The target is a replicative helicase inhibitor G39P N-terminal domain-containing protein from Pseudomonadota, possibly just one domain of it. The site is a mostly helical surface with an aromatic-rich loop, and the binder is a nanobody.

Target sequence: MSQYRNELLRNAERITRLHQRINETFPFRGENNEKLKEWEEACRTFHQEYDKLAFPGGLEGAYERILDGDTDAMEAAICFLECRPYFFRSGYMFKDILRIANRAPLTPDQRTRYQKVRSAFEAYKASRTATE

Starting nanobody: EVQLVESGGGLVQPGRSLTLSCAASGFTSSIGIMTWYRQAPGKQRELVAFIYSVGTDYADSVKGRFTISRDNAKNSIYLQMNSLRPEDTALYYCAALVGGSSPGSDNRFYWGQGTQVTVSS

Predicted starting complex, target first:
């Protein structure tokens, strides 16, 4: 299995579960101090882990690493576009990475994979404009 | 009301084949990554295979033997398991990462209940 595809899947699931934990604890946070602490801990854990989970090698500085031709970051970016993992704010990341990866010094294999993703995304957008 | 329901598990002899199904219902938004996991007694859950918009990927232990596929008309994914081995014995379940149903909606991770696969002579 691709190292990056596996990581992207696992991390997207982890972020989503952490975010769901916030939603699960939120309604009960006013009941007593223990329930308040449960919700506060859920929020803290989510915020503490998000950056390292949102992109392989961490989200902070990721776009610069992709543009600069970092081998690991470029492959992770292409895998991200191929998998399109859904998690908190992942839709913004998809659009950003789609734009940034086009400008990166991709290998021929990565460029071919990028164009496949680009074509699929354009077809998706065209199907949506048929309803608007 | 989102539901994932697995079926097709059973007892089979080593070397035989089995097809698992996962029927998805109640989705009103983009279905993202769909995944087969397995968990044997006393072991951690492990990733078996997943299907995404432009491809598939597999755990090394099943690559070449297992095939994941999707039938969008039936809202179903399948796991074709060939050349089964005793170490494939596990509870198999599917999962889905789904986009939110509206702008600002939270993404969701859903699980099925599982279907047992037992490979024994």
């Amino acid at each position: 299995m691709s190292q990056y595809r596996n990581e992207l899947l696992r991390n997207a699931e982890r972020i989503t579960r952490l975010h769901q934990r916030i939603n699960e604890t939120f309604p009960f946070r006013g009941e007593n101090n223990e329930k308040l602490k449960e919700w506060e801990e859920a929020c803290r854990t989510f915020h503490q882990e998000y950056d390292k989970l949102a992109f392989p090698g961490g989200l902070e500085g990721a776009y610069e690493r992709i543009l600069d031709g970092d081998t690991d970051a470029m492959e992770a970016a292409i895998c991200f576009l191929e998998c399109r993992p859904y998690f908190f704010r992942s839709g913004y990341m998809f659009k950003d990475i789609l734009r940034i990866a086009n400008r990166a010094p991709l290998t021929p294999d990565q460029r071919t994979r990028y164009q496949k993703v680009r074509s699929a995304f354009e077809a998706y957008k065209a199907s949506r404009t048929a309803t608007e | 009301e989102v539901q994932l329901v697995e079926s097709g598990g059973g007892l089979v002899q080593p070397g035989r084949s089995l097809t698992l199904s996962c029927a998805a219902s109640g989705f009103t938004s983009s279905i993202g990554i769909m995944t087969w996991y397995r968990q044997a007694p006393g072991k951690q859950r492990e990733l078996v295979a997943f299907i995404y918009s432009v491809g598939t990927d597999y755990a090394d232990s099943v690559k070449g033997r297992f095939t994941i596929s999707r039938d969008n008309a039936k809202n179903s994914i399948y796991l074709q398991m060939n050349s089964l081995r005793p170490e494939d014995t596990a509870l198999y379940y599917c999962a889905a990462l789904v986009g939110g149903s509206s702008p600002g909606s939270d993404n969701r991770f859903y699980w099925g209940q599982g279907t047992q696969v037992t490979v024994s002579s």

Numbering runs sequentially along each chain, without an antibody scheme. Initially, the nanobody's framework and CDRs lie along the target helix carrying R5, L9, E13 and T16. CDR2 also meets target E82 and C83, while CDR3 reaches the target loop at Y86 and F87. All structures are computed, and every verdict on binding rests on a prediction about the interface, with nothing measured.

## Round 1: G99->P

With G99->P in CDR3, the nanobody is predicted to bind much more weakly. The glycine only grazes target Y86, yet the proline variant has no reliable placement. Proline restricts the backbone, so the loop may need a shape that glycine allows.

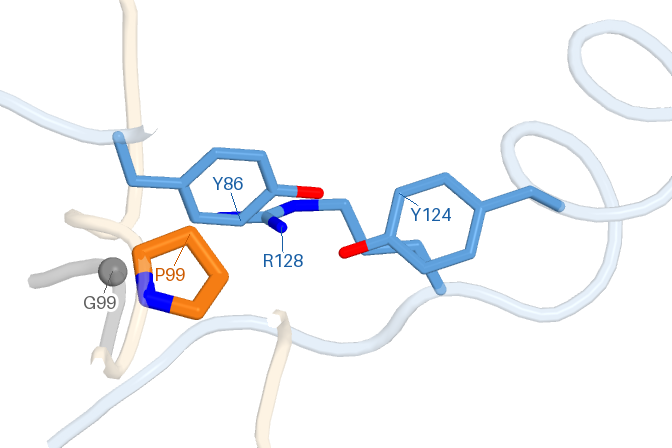
G99->P is shown with the old residue in gray, the new one in orange, and target Y86, Y124 and R128 in blue. In every panel, a dashed line is a polar contact in that particular model; the discussion ignores those that don't recur across predictions.

## Round 2: Y52->M

The predicted effect of Y52->M in CDR2 is strongly negative. Tyrosine hydrogen-bonds to target R5 and rests against R5, E82 and C83. Methionine has neither the hydroxyl nor the flat ring, which may be why no convincing complex emerges.

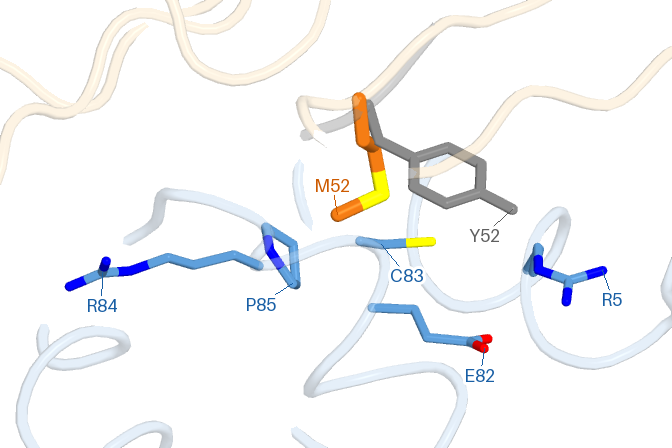
Y52->M is overlaid on the earlier pose beside target R5, E82 and C83.

## Round 3: G99->Y

G99->Y in CDR3 makes the modelled interaction far weaker. The variant cannot be placed with confidence. A large ring may simply not fit where glycine brushes target Y86.

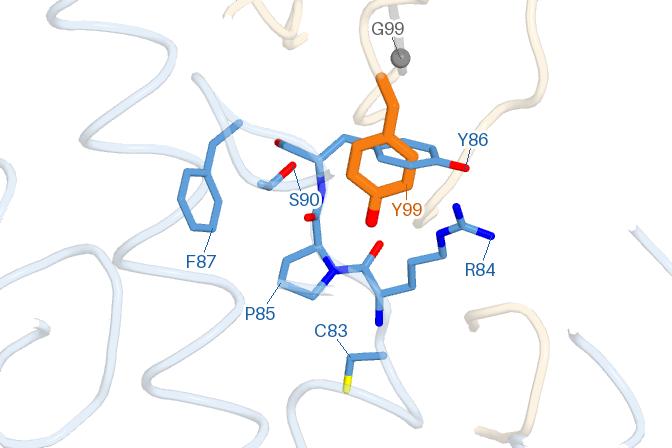
G99->Y is overlaid on the earlier pose near target P85, Y86 and F87.

## Round 4: L97->H

L97->H in CDR3 has a positive predicted effect and becomes the running best. Leucine touches target A12, E13 and T16, whereas histidine leans on L9. Binder S101 gains a hydrogen bond to target R84, and binder Y37 stops packing against target E13. The benefit may come from the loop settling differently.

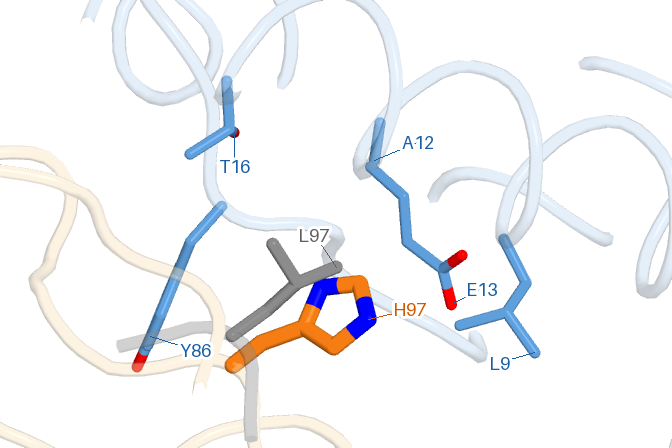
L97->H appears with target L9, A12, E13 and T16.

## Round 5: G99->K

The CDR3 variant G99->K is predicted to bind far more weakly than the running best. Glycine's light touch on target Y86 gives way to an uncertain pose. Since proline, tyrosine and lysine all fare badly, glycine's small size or backbone freedom probably matters.

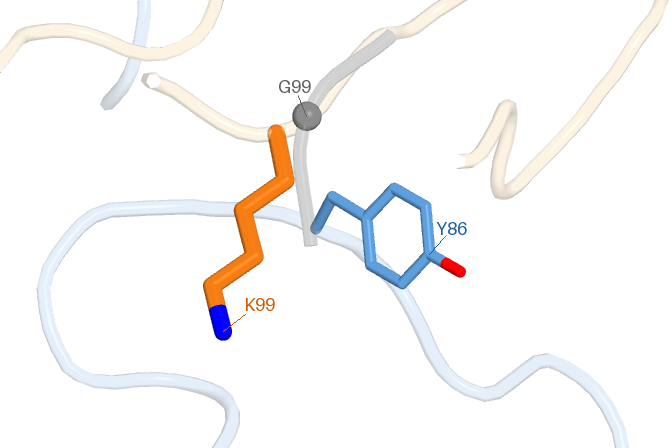
G99->K is superimposed on the earlier pose next to target Y86.

## Round 6: F50->E and G100->M

Pairing F50->E in CDR2 with G100->M in CDR3 greatly weakens the modelled interaction. Beforehand, the phenylalanine lies against target M1, R5 and L9, and the glycine skims target Y86 and S90. Afterwards, there is no dependable pose. Burying a charge beside target L9 could be costly, but either replacement may be responsible.

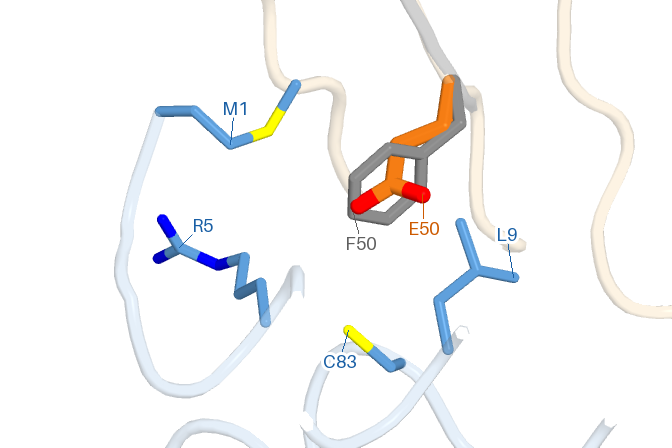
F50->E is overlaid on the earlier pose with target M1, R5, L9 and C83.

## Round 7: F109->A

For F109->A in CDR3, the predicted effect is sharply negative. The ring sits against target E13, while the alanine variant finds no clear docking position. Glutamate's methylene groups offer a packing surface that a lone methyl is probably too short to cover.

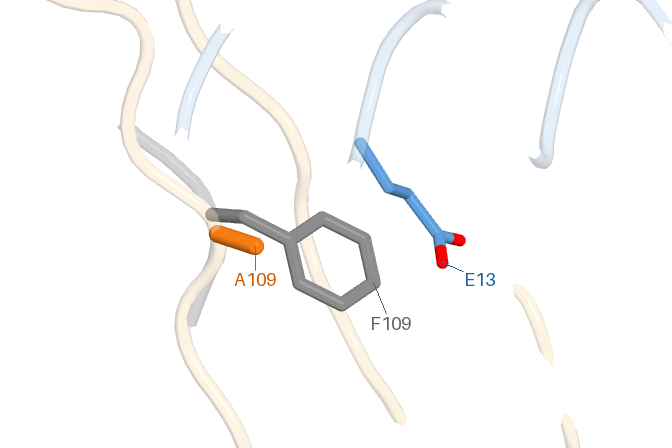
F109->A is superimposed on the earlier pose beside target E13.

## Round 8: G99->K and G100->E

With G99->K and G100->E together in CDR3, the modelled interaction gets much weaker. Both glycines lightly touch target Y86, and the variant has no trustworthy pose. The lysine alone does similar harm in round 5, so all we learn about the glutamate is that it offers no rescue.

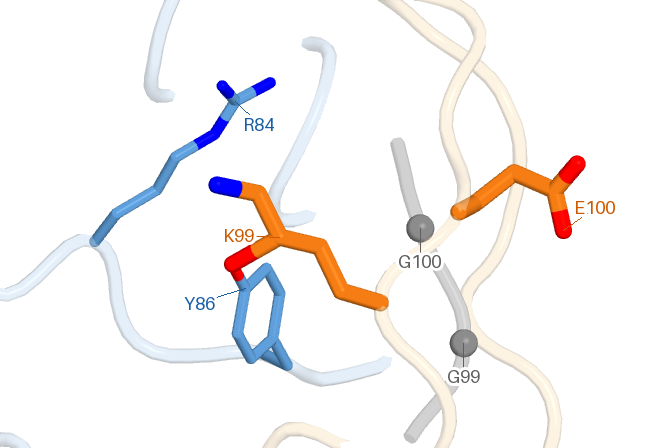
G99->K and G100->E are drawn with target R84 and Y86.

## Round 9: H97->L and N107->A

Combining H97->L and N107->A in CDR3 gives a design predicted to bind more tightly, and both are carried forward. Leucine regains target A12, E13 and T16, while the bond from binder S101 to target R84 disappears. Alanine keeps asparagine's packing against target Y86 and F87 but loses its hydrogen bond to the F87 backbone.

Because binder position 97 is back to leucine, N107->A alone accounts for the predicted advantage over the start. Perhaps the asparagine's hydrogen bond does not repay the cost of stripping water from an amide beside two aromatic rings.

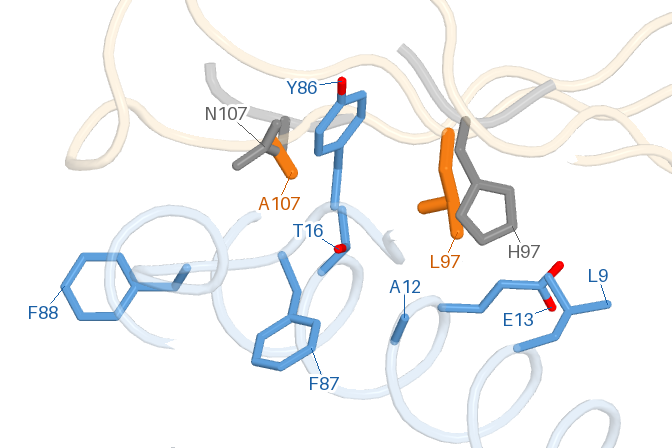
H97->L and N107->A appear with target A12, E13, T16, Y86 and F87.

## Round 10: S53->F

The modelled interaction gets much stronger with S53->F in CDR2, which joins the running best. Serine hardly reaches target E82, but phenylalanine nestles among target R84, V117, A120, F121 and Y124. Covering this largely hydrophobic pocket is the likely source of the gain.

The backbones of binder F53 and V54 also now hydrogen-bond to the backbone of target E82, and binder S30 bonds to target Y86. A side chain that fits well may therefore help seat its neighbours.

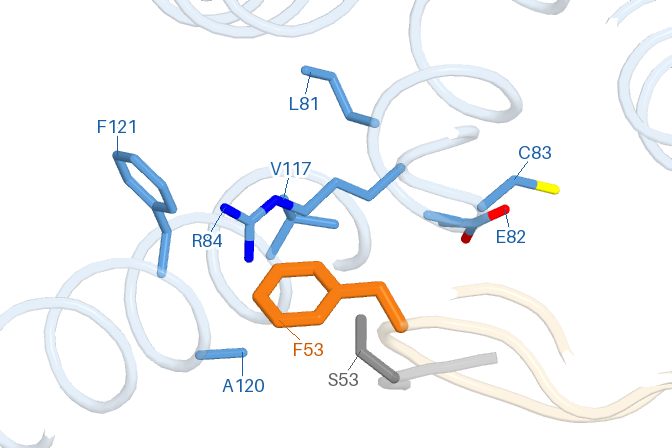
S53->F is shown among target E82, R84, V117, A120 and F121.

## Round 11: F53->K and V54->A

Together, F53->K and V54->A in CDR2 have a large negative predicted effect. The original pair contacts target V117 and bonds to the E82 backbone, whereas the variant cannot be reliably positioned. Lysine brings charge to a greasy pocket and alanine offers less surface, so both could contribute.

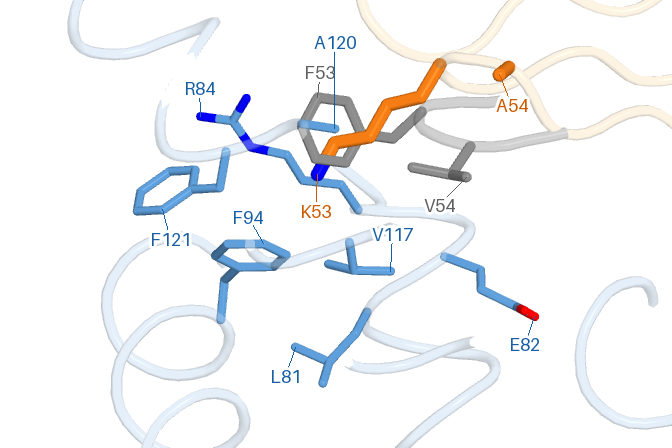
F53->K and V54->A are overlaid on the earlier pose near target E82, V117, A120 and F121.

## Round 12: V54->G

V54->G in CDR2 leaves the nanobody predicted to bind far more weakly. Valine contacts target V117 and bonds to the E82 backbone, while glycine merely brushes E82. Binder F53 loses its own backbone bond too, suggesting that the branched valine holds this turn in shape.

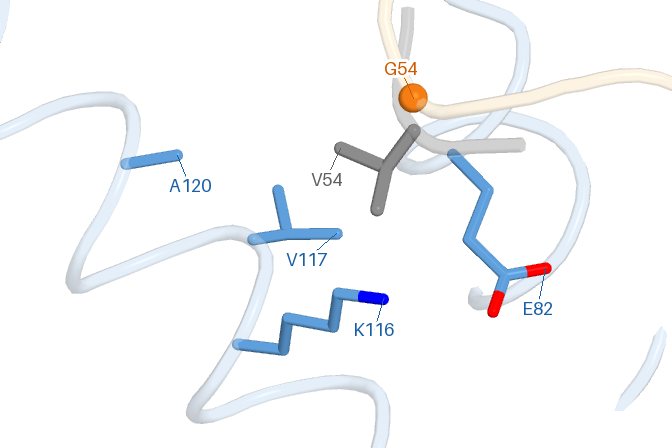
V54->G is drawn with target E82, K116, V117 and A120.

## Round 13: G32->D and T35->S

The predicted effect of G32->D plus T35->S in CDR1 is roughly neutral, and neither is kept. Binder position 32 only skims target Y86, and position 35 target L9, before and after. Nearby, binder I31 gains contact with target Y124 as binder S30 loses target Y86, so small shifts may cancel.

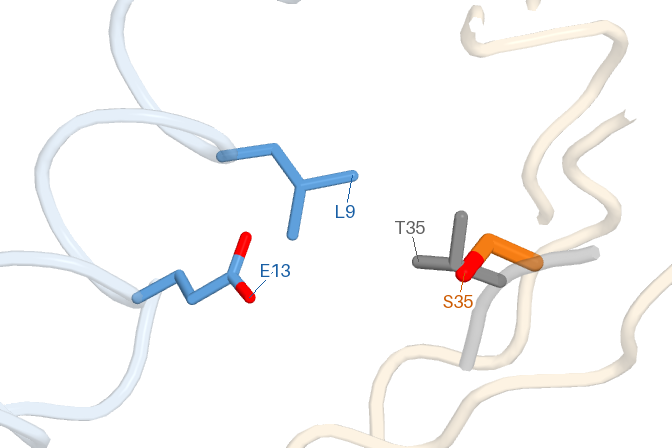
T35->S appears beside target L9 and E13.

## Round 14: F53->V

After F53->V in CDR2, the modelled interaction is much weaker. Like the earlier serine, valine just grazes target E82. The pocket contacts and both backbone bonds to E82 are gone, which suggests that this position needs reach as well as hydrophobicity.

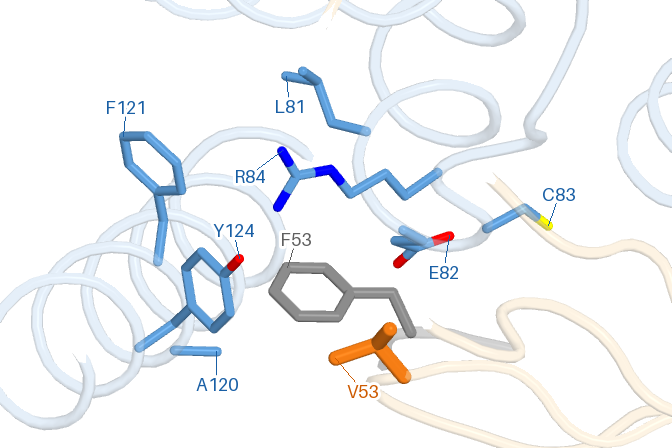
F53->V is shown with target E82, R84, A120, F121 and Y124.

## Round 15: F109->I

F109->I in CDR3 leaves predicted binding about the same, so the running best keeps phenylalanine. Isoleucine still covers target E13 and T16, though the backbone hydrogen bond to target Q20 is lost and binder D106 gains a bond to target H19. Set beside the alanine result, this suggests that hydrophobic bulk matters more here than aromaticity.

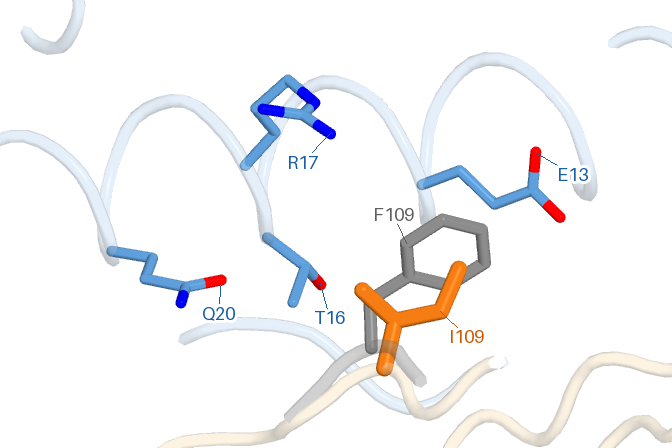
F109->I is drawn with target E13, T16, R17 and Q20.

## The best design and what the target wants

The best design carries S53->F and N107->A, and is predicted to bind far more tightly than the start.

Final sequence: EVQLVESGGGLVQPGRSLTLSCAASGFTSSIGIMTWYRQAPGKQRELVAFIYFVGTDYADSVKGRFTISRDNAKNSIYLQMNSLRPEDTALYYCAALVGGSSPGSDARFYWGQGTQVTVSS

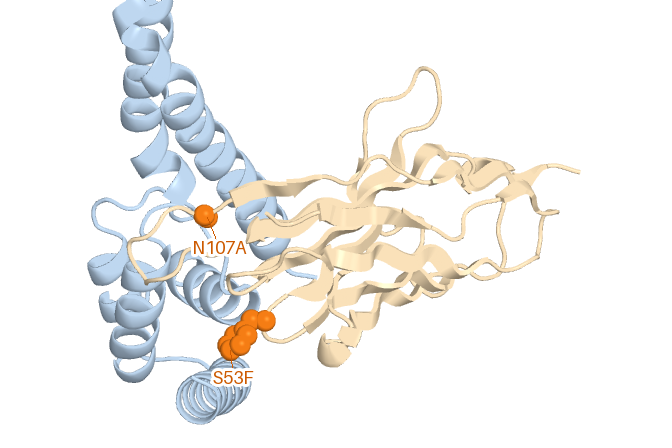
The final complex shows the target in pale blue and the binder in pale orange, with binder F53 and A107 as orange spheres.

The predictions favor an interface anchored by CDR2. Binder position 53 wants a large hydrophobic side chain, with phenylalanine the best tried, to reach the pocket around target V117, A120 and F121. It is flanked by Y52, which bonds to target R5, and V54, which appears to support backbone pairing with target E82.

In CDR3, they favor alanine over asparagine at 107, against the target's aromatic loop, and phenylalanine or isoleucine at 109, over target E13 and T16. Binder position 97 is less settled: leucine serves in the best design, but histidine does better alongside N107 and is untested with A107.

The changes to avoid in the binder are shrinking 53, 54 or 109, trading Y52 for methionine, and replacing G99, however little it seems to touch. Charges at 50 or 53 and replacements of G100 also look risky, though they appear only in paired changes.